Engineer: Which surface of the target, a bacterial DUF2155 domain-containing protein, does this minibinder cover?

Target: MVHQVISVSFLASVLSACQERTEKPHDKLQPSTSHRTTKEKTVIVPPDVIRRWKAVRIAVIDKTRGTENIYVVPIGATFPVPSSALSITVEAFLPAFTMEGATITTSSNELVNPGAKVRISEHGSTVFQGWLFSKFPNTHAVTNPKYGFSLIGVVPASR

Starting binder: MSEILREGARVEEAIEAGDIAEARRLHAEFVEKLEGTYDPKDPDHNEAYTLIQYYEQKLEAAQ

Backbone model:
């Protein structure tokens, strides 16, 4: 009986290498207590995009007052909206937003389909978390009775 | 997969099949369901919002 070692090393390699060693969620399906676990798409922002674009321009519509104000928000920053309880966090910007399976990324560094990933809160409570797109000015997906939000531009990094 | 995201998958399947009339019908149903139930703390609802916008883009380009 000589040598049965080969299969053991292959098993160890499968356990550590082929699967995401980051988490296999041990948690079972969550009970429906307060909110749900979901799968998340991976956002990939190429370094050239990060170097080229520094801020986005967001229009904030106050539906109660019938006003619109435009703010420049640095990418990666949280911006408190003046004279309100709103805060806008811009998590990412993609000049040419595209989806490919479980990945969100950009097809180029040209402004073909600009999209900004944002988290918007009012009094510290999230009222919107997702993407704003500039070439599709429909703001219906934010169903907030007091506010609307639109991506209306992007600011290049200085030369 | 939650019920709202299954609605999005139906739109995507119709777009991939080239059935644009069906995709527009399904997209309208998808929009209506999300707008009636949107919870900004639910990650599935936030993903569904993104899909609504993205499929609207694709349907406009498919004229």
């Amino acid at each position: 009986m000589v040598h049965q070692v080969i299969s053991v090393s292959f098993l160890a390699s499968v356990l550590s290498a082929c699967q995401e060693r980051t988490e296999k969620p041990h948690d079972k399906l969550q009970p429906s207590t307060s909110h749900r676990t979901t799968k998340e798409k991976t956002v990939i922002v190429p370094p050239d995009v990060i170097r080229r674009w520094k801020a986005v321009r967001i229009a904030v519509i106050d539906k109660t007052r019938g006003t619109e104000n435009i703010y420049v928000v640095p990418i990666g920053a949280t911006f408190p909206v003046p004279s309100s309880a709103l805060s806008i966090t811009v998590e990412a910007f993609l000049p040419a937003f595209t989806m490919e399976g479980a990945t969100i990324t950009t097809s180029s560094n040209e402004l073909v389909n600009p999209g900004a990933k944002v988290r918007i809160s009012e009094h510290g409570s999230t009222v919107f978390q997702g993407w704003l797109f500039s070439k599709f000015p429909n703001t219906h997906a934010v169903t907030n009775p007091k506010y609307g939000f639109s991506l209306i531009g992007v600011v290049p990094a200085s030369r | 997969m939650s019920e709202i995201l299954r609605e999005g998958a139906r739109v995507e399947e119709a777009i991939e099949a080239g059935d644009i009339a069906e995709a527009r019908r399904l997209h309208a149903e998808f929009v209506e369901k999300l707008e009636g139930t949107y919870d900004p703390k639910d990650p599935d609802h936030n993903e569904a919002y993104t899909l609504i916008q993205y499929y609207e883009q694709k349907l406009e380009a498919a004229q």

Analyst: It covers the target's strands at F97 to M99 and S125 to F133, plus nearby loops, mostly using its third helix and the loop before it. Every structure and binding outcome here is a computed prediction, with no experimental measurement behind it.

Engineer: How does the first step, K41S/Q57M, compare with the parent sequence, meaning the best design so far?

Analyst: The binder's loop residue K41 hydrogen-bonds to target S125, while Q57, in helix 3, hydrogen-bonds to target N113 and leans on F136. Computed binding is essentially unchanged, so the parent stays. S41 has no lasting contact, and M57 lies against target N113, F133, K135 and F136. Extra packing may offset the lost bonds.

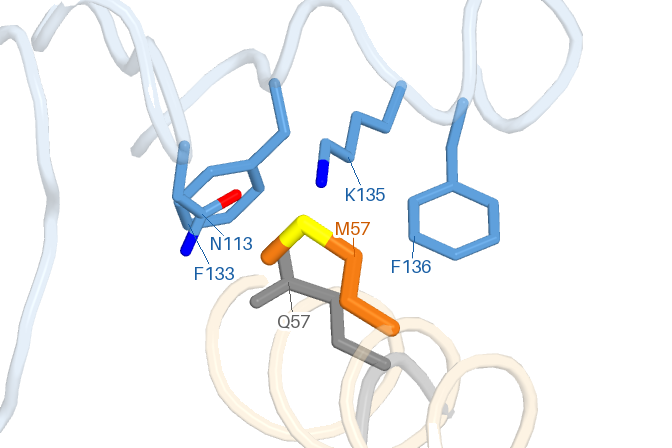
Q57M beside target N113, F133, K135 and F136, with the old side chain gray, the new one orange and target residues blue. The close-ups each come from a single predicted structure, whose polar contacts are dashed; a bond that most other predictions lack is treated as absent in the text.

Engineer: What about P43K/L51K?

Analyst: Both sit in helix 3, where P43 has no steady partner and L51 rests on target M99. The pair is predicted to be damaging. No reliable binding pose emerges, perhaps because charged lysine suits the methionine less than leucine does.

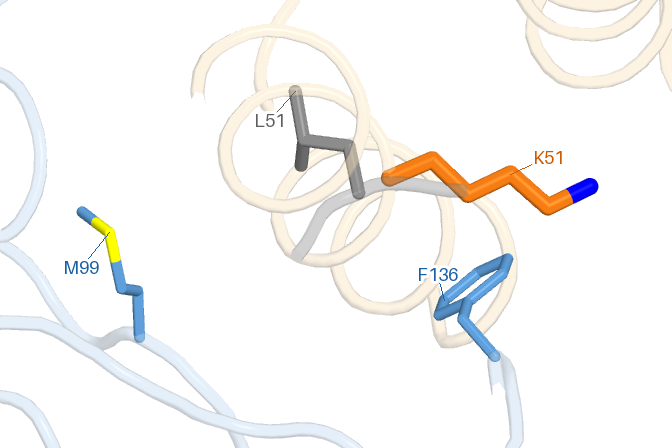
L51K with target M99 and F136.

Engineer: And D44E/E56I, in the same helix?

Analyst: D44 only grazes target T38, and E56 has no persistent contact. Computed binding goes down sharply. The binder can no longer be placed with confidence, which those sparse contacts do not explain.

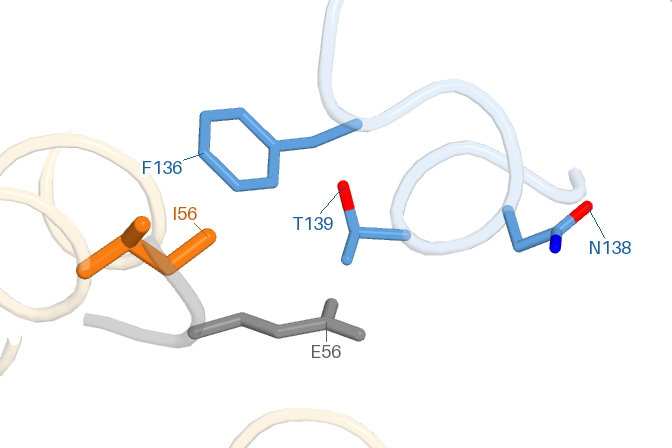
E56I near target F136, N138 and T139.

Engineer: What does Y54W do?

Analyst: Y54, in helix 3, lies across target F97, T98 and M99, hydrogen-bonding to T98 and the M99 backbone. The modelled interface improves greatly, and this becomes the parent sequence. W54 covers the same residues without either bond, suggesting that a broader ring is worth more here than the hydroxyl. Elsewhere, binder Y38 gains packing on target F128 and a hydrogen bond to the Q129 backbone, while binder K41 loses its bond to S125 and Y49 leaves A141.

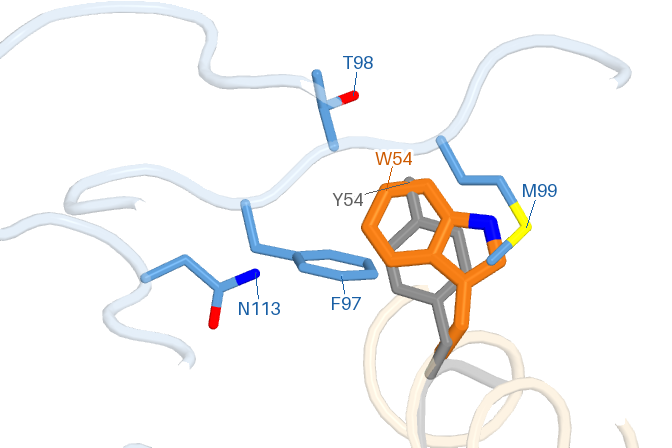
Y54W with target F97, T98, M99 and N113.

Engineer: How does E35P/K41R fare?

Analyst: E35, in helix 2, brushes target T143, and K41 now just brushes S125. The modelled interface deteriorates severely. The binder shifts, and neither new residue holds a contact. Proline may disturb helix 2, though this step cannot separate the mutations.

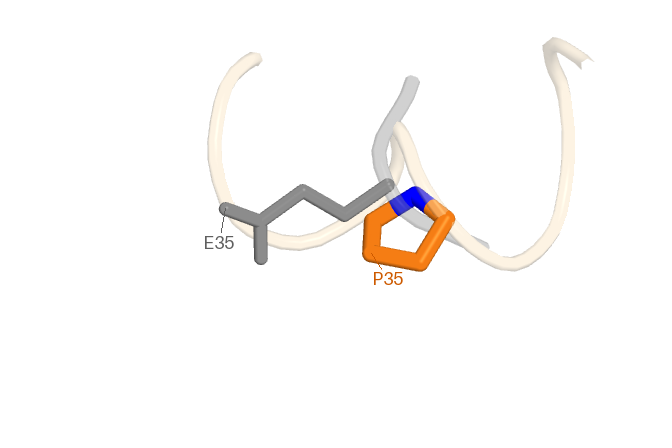
E35P, with the old binder laid onto the new pose and no target residue near enough to draw.

Engineer: What happens with T50V/Q57L?

Analyst: T50, in helix 3, sits on target W131, and Q57 still bonds to N113 and touches F136. The step is predicted to be very damaging, leaving no dependable pose. Both mutations remove polar groups, so lost hydrogen bonding is a possible cause.

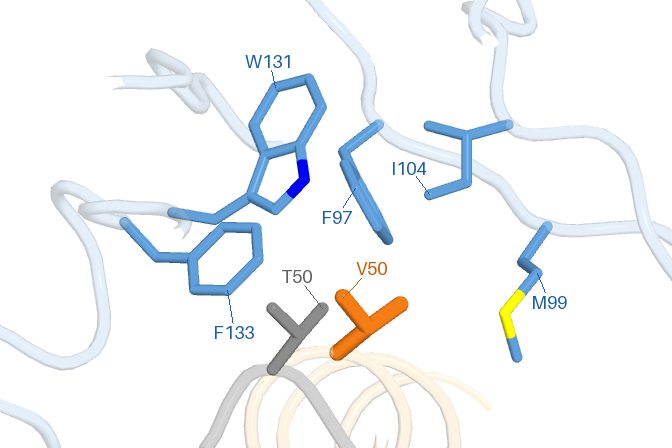
T50V among target F97, M99, I104, W131 and F133.

Engineer: And K41Q/Y49D?

Analyst: K41 skims target S125, and Y49, in helix 3, rests against F128. Computed binding goes up strongly, and both mutations join Y54W in the parent sequence. Q41 hardly reaches target T126, but D49 hydrogen-bonds to H140 and the A141 backbone and packs against V142. Binder Y38 also gains contact with V142, and binder Q53 a hydrogen bond to T139. The short carboxylate probably suits this target loop's hydrogen-bond donors, although neither mutation is tested alone.

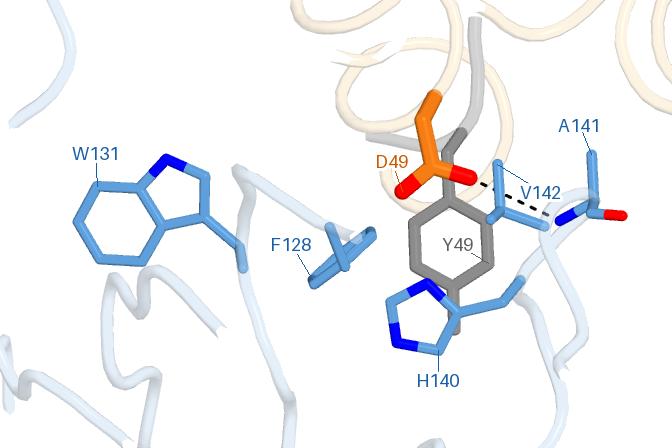
Y49D with target F128, W131, H140, A141 and V142.

Engineer: What about I52F?

Analyst: I52, in helix 3, touches target A141. With the mutation, the modelled interface deteriorates. F52 reaches target T139 and H140 as well as A141, so touching more is no guarantee of a gain. The ring may crowd the loop where binder D49 and Q53 make their bonds.

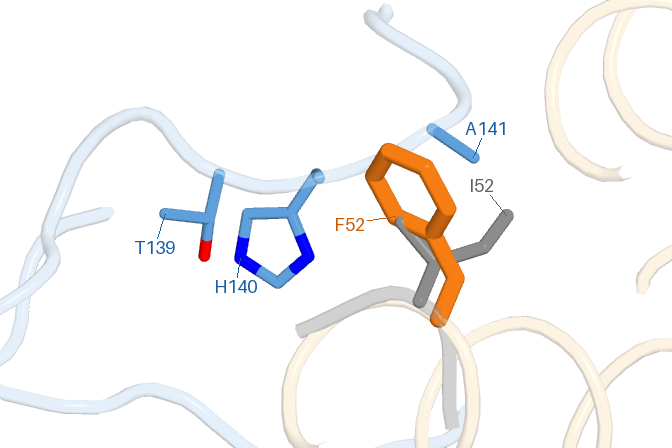
I52F beside target T139, H140 and A141.

Engineer: How does Y38R/Q57F compare?

Analyst: Y38, in the loop, bonds to the target's Q129 backbone and contacts V142, while Q57 engages N113 and F136. Computed binding goes down. In a shifted pose, R38 makes only glancing contacts, and F57 meets target V112, N113, K135 and F136. Helix 3 gains packing and a salt bridge from E60 to target K135, but binder P40 and N46 let go of T126, V127 and Q129. Losing that strand seems to outweigh the gains.

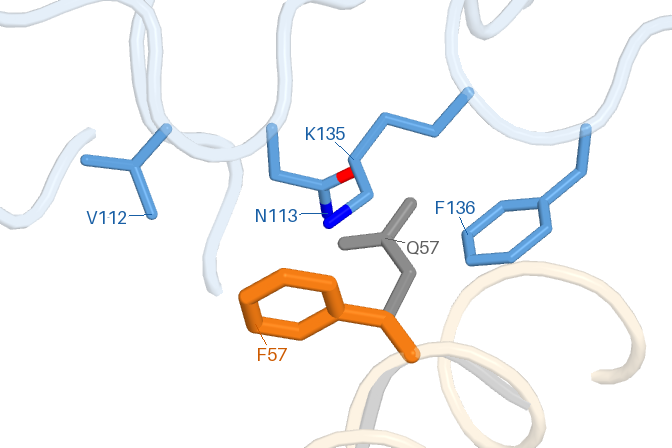
Q57F with target V112, N113, K135 and F136, the old binder laid onto the new pose.

Engineer: What comes of E35I/N46D?

Analyst: E35 lightly touches target A141 and T143, and N46, in helix 3, lies against Q129. The pair is predicted to be highly damaging. The binder adopts a different pose, with I35 grazing target V142 and T143, and D46 touching F128 and bonding to the Q129 backbone. These contacts do not explain so large a loss.

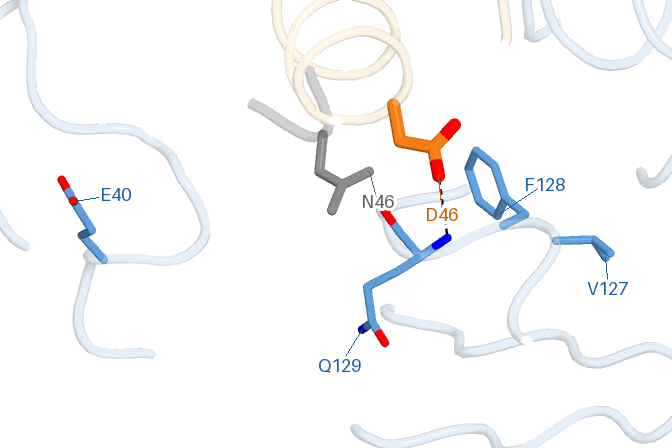
N46D near target E40, V127, F128 and Q129.

Engineer: And N46Q/W54F?

Analyst: N46 contacts target Q129, and W54 spans F97 to M99. Here computed binding goes down. Q46 keeps its partner, but F54 misses T98, and the hydrogen bonds from binder D49 to target A141 and from binder Q53 to T139 disappear. The smaller ring may seat the helix less well.

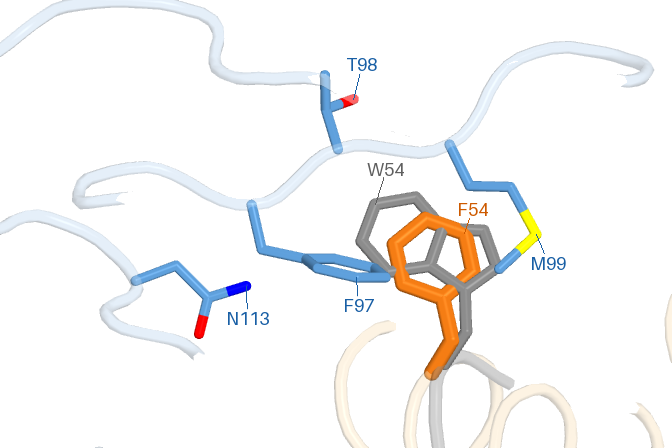
W54F with target F97, T98, M99 and N113.

Engineer: What does E35M/I52P do?

Analyst: E35 has faint contact with target A141 and T143, and I52 rests on A141. The modelled interface deteriorates greatly. The binder docks differently, with M35 on target T139 and T143 and P52 on F136. Proline lacks a backbone hydrogen-bond donor and plausibly distorts helix 3.

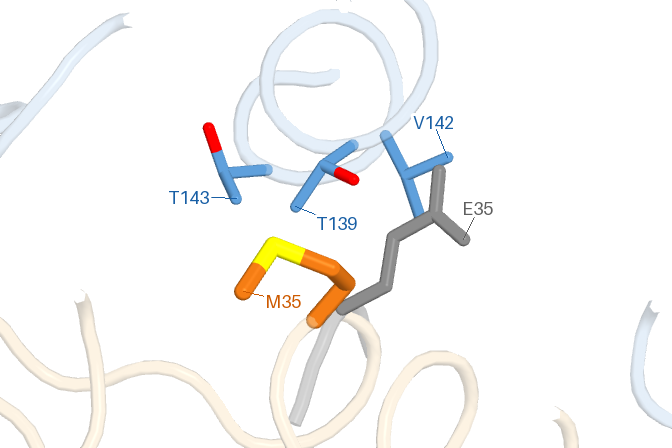
E35M with target T139, V142 and T143, the old binder laid onto the new pose.

Engineer: How about T50I/W54F?

Analyst: T50 meets target W131, and W54 covers F97 to M99. Computed binding goes down steeply, and no trustworthy pose remains. As with T50V, a hydrophobic replacement for threonine accompanies the collapse. That hints at a need for a small polar residue, but each case includes another mutation.

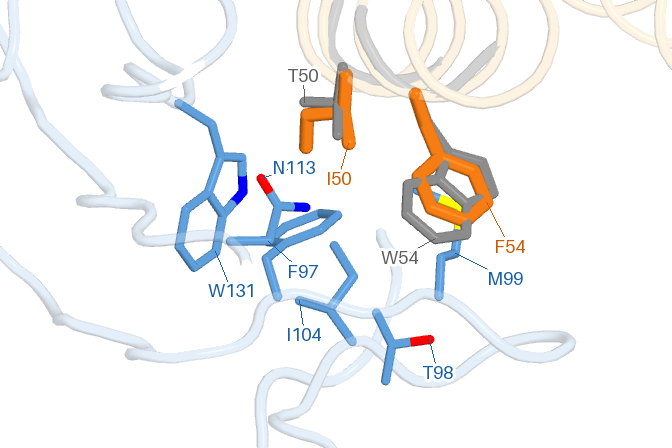
T50I/W54F with target F97, T98, M99 and W131, the variant laid onto the earlier design's pose.

Engineer: What is predicted for D44N/E56L?

Analyst: D44 grazes target K39, and E56 now lies against T139. The step is predicted to be tolerated, with no clear gain, so the parent stays. N44 brushes target T38 and L56 keeps the T139 contact, suggesting that neither negative charge is essential.

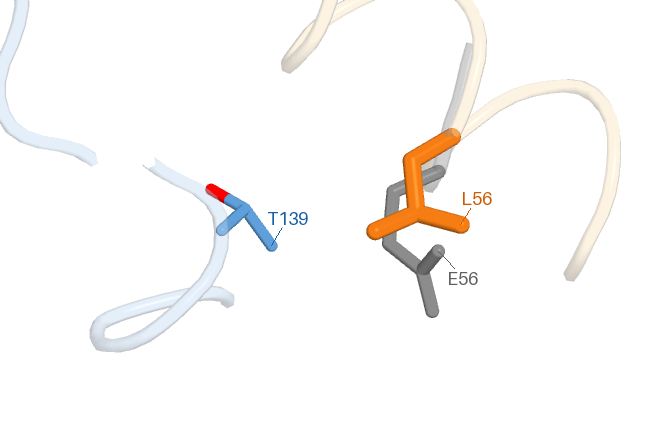
E56L beside target T139.

Engineer: And E47Q/Q53Y?

Analyst: Both are in helix 3. E47 forms a salt bridge with the target's own K41. Q53 hydrogen-bonds to target T139, H140 and the W131 backbone, and also touches F133. The modelled interface deteriorates drastically. The binder moves elsewhere, with Q47 on target I50 and I75, and Y53 on R36, T42 and I44. Tyrosine probably cannot reproduce the amide's bonding network, and losing the salt bridge may contribute.

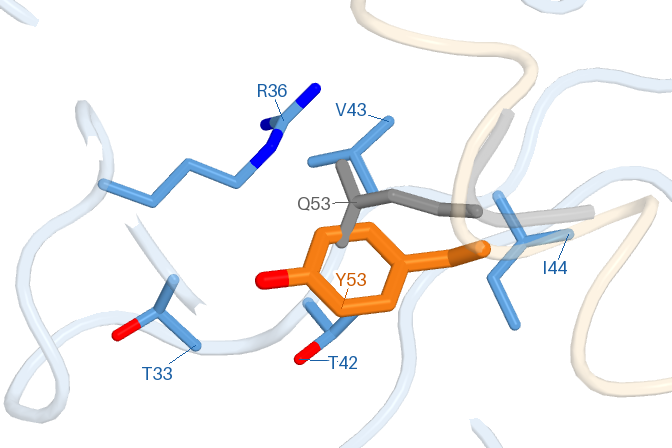
Q53Y with target T33, R36, T42, V43 and I44, the old binder laid onto the new pose.

Engineer: What about A9E?

Analyst: A9, in helix 1, has no regular contact with the target. Computed binding holds level, and the parent is kept. E9 finds no partner either, as expected away from the interface.

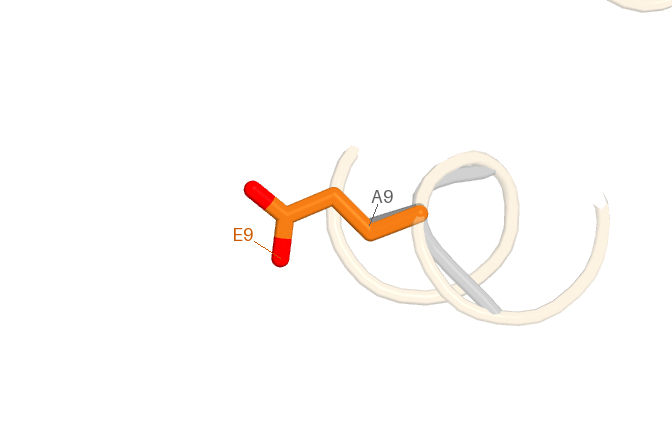
A9E, with the old binder laid onto the new pose and no target residue near enough to draw.

Engineer: How does N46S/I52V fare?

Analyst: N46 rests on target Q129, and I52 on A141. The pair is predicted to be advantageous and is carried forward. Both contacts persist, and S46 adds a hydrogen bond to the Q129 backbone. The binder's P40 backbone now bonds to target Q129 and its Q41 to S125, while its E35 reaches V142 and its E60 leaves F136. Smaller side chains may let the binder settle closer, though the credit cannot be divided.

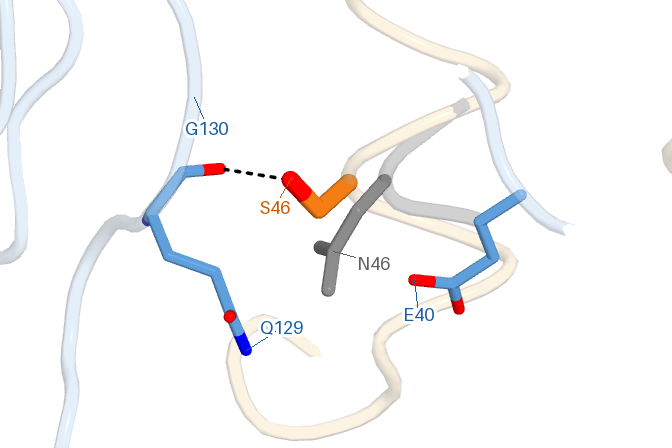
N46S with target E40, Q129 and G130.

Engineer: Which design is best overall?

Analyst: The one carrying K41Q/N46S/Y49D/I52V/Y54W, whose confidently modelled interface improves greatly on the start.

Its sequence is: MSEILREGARVEEAIEAGDIAEARRLHAEFVEKLEGTYDPQDPDHSEADTLVQWYEQKLEAAQ

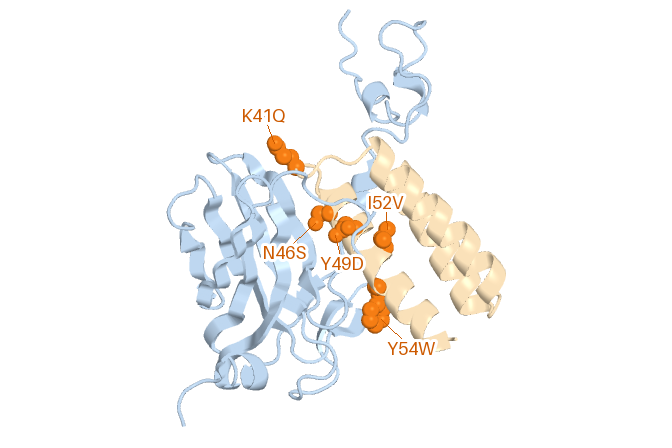
The final complex, with the target pale blue, the binder pale orange and side chains that differ from the start as orange spheres.

Engineer: So what does this target want from a binder?

Analyst: The predictions favor a helix that combines hydrophobic packing with well-placed polar groups. The clearest preference is for tryptophan at binder position 54, over target F97 to M99, with L51 alongside. Facing the target loop from T139 to V142, they favor hydrogen bonding by D49 and Q53 and a compact hydrophobic residue such as V52. A small polar S46 and the binder loop's Y38, P40 and Q41 hold the region around target S125 to Q129 and V142. T50 sits on target W131 and Q57 bonds to N113, although methionine at 57 is tolerated in one pairing.

They disfavor an aromatic ring at 52 and, on the weaker evidence of paired mutations, proline within the helices, lysine at 51, valine or isoleucine at 50, tyrosine at 53 and a smaller ring at 54.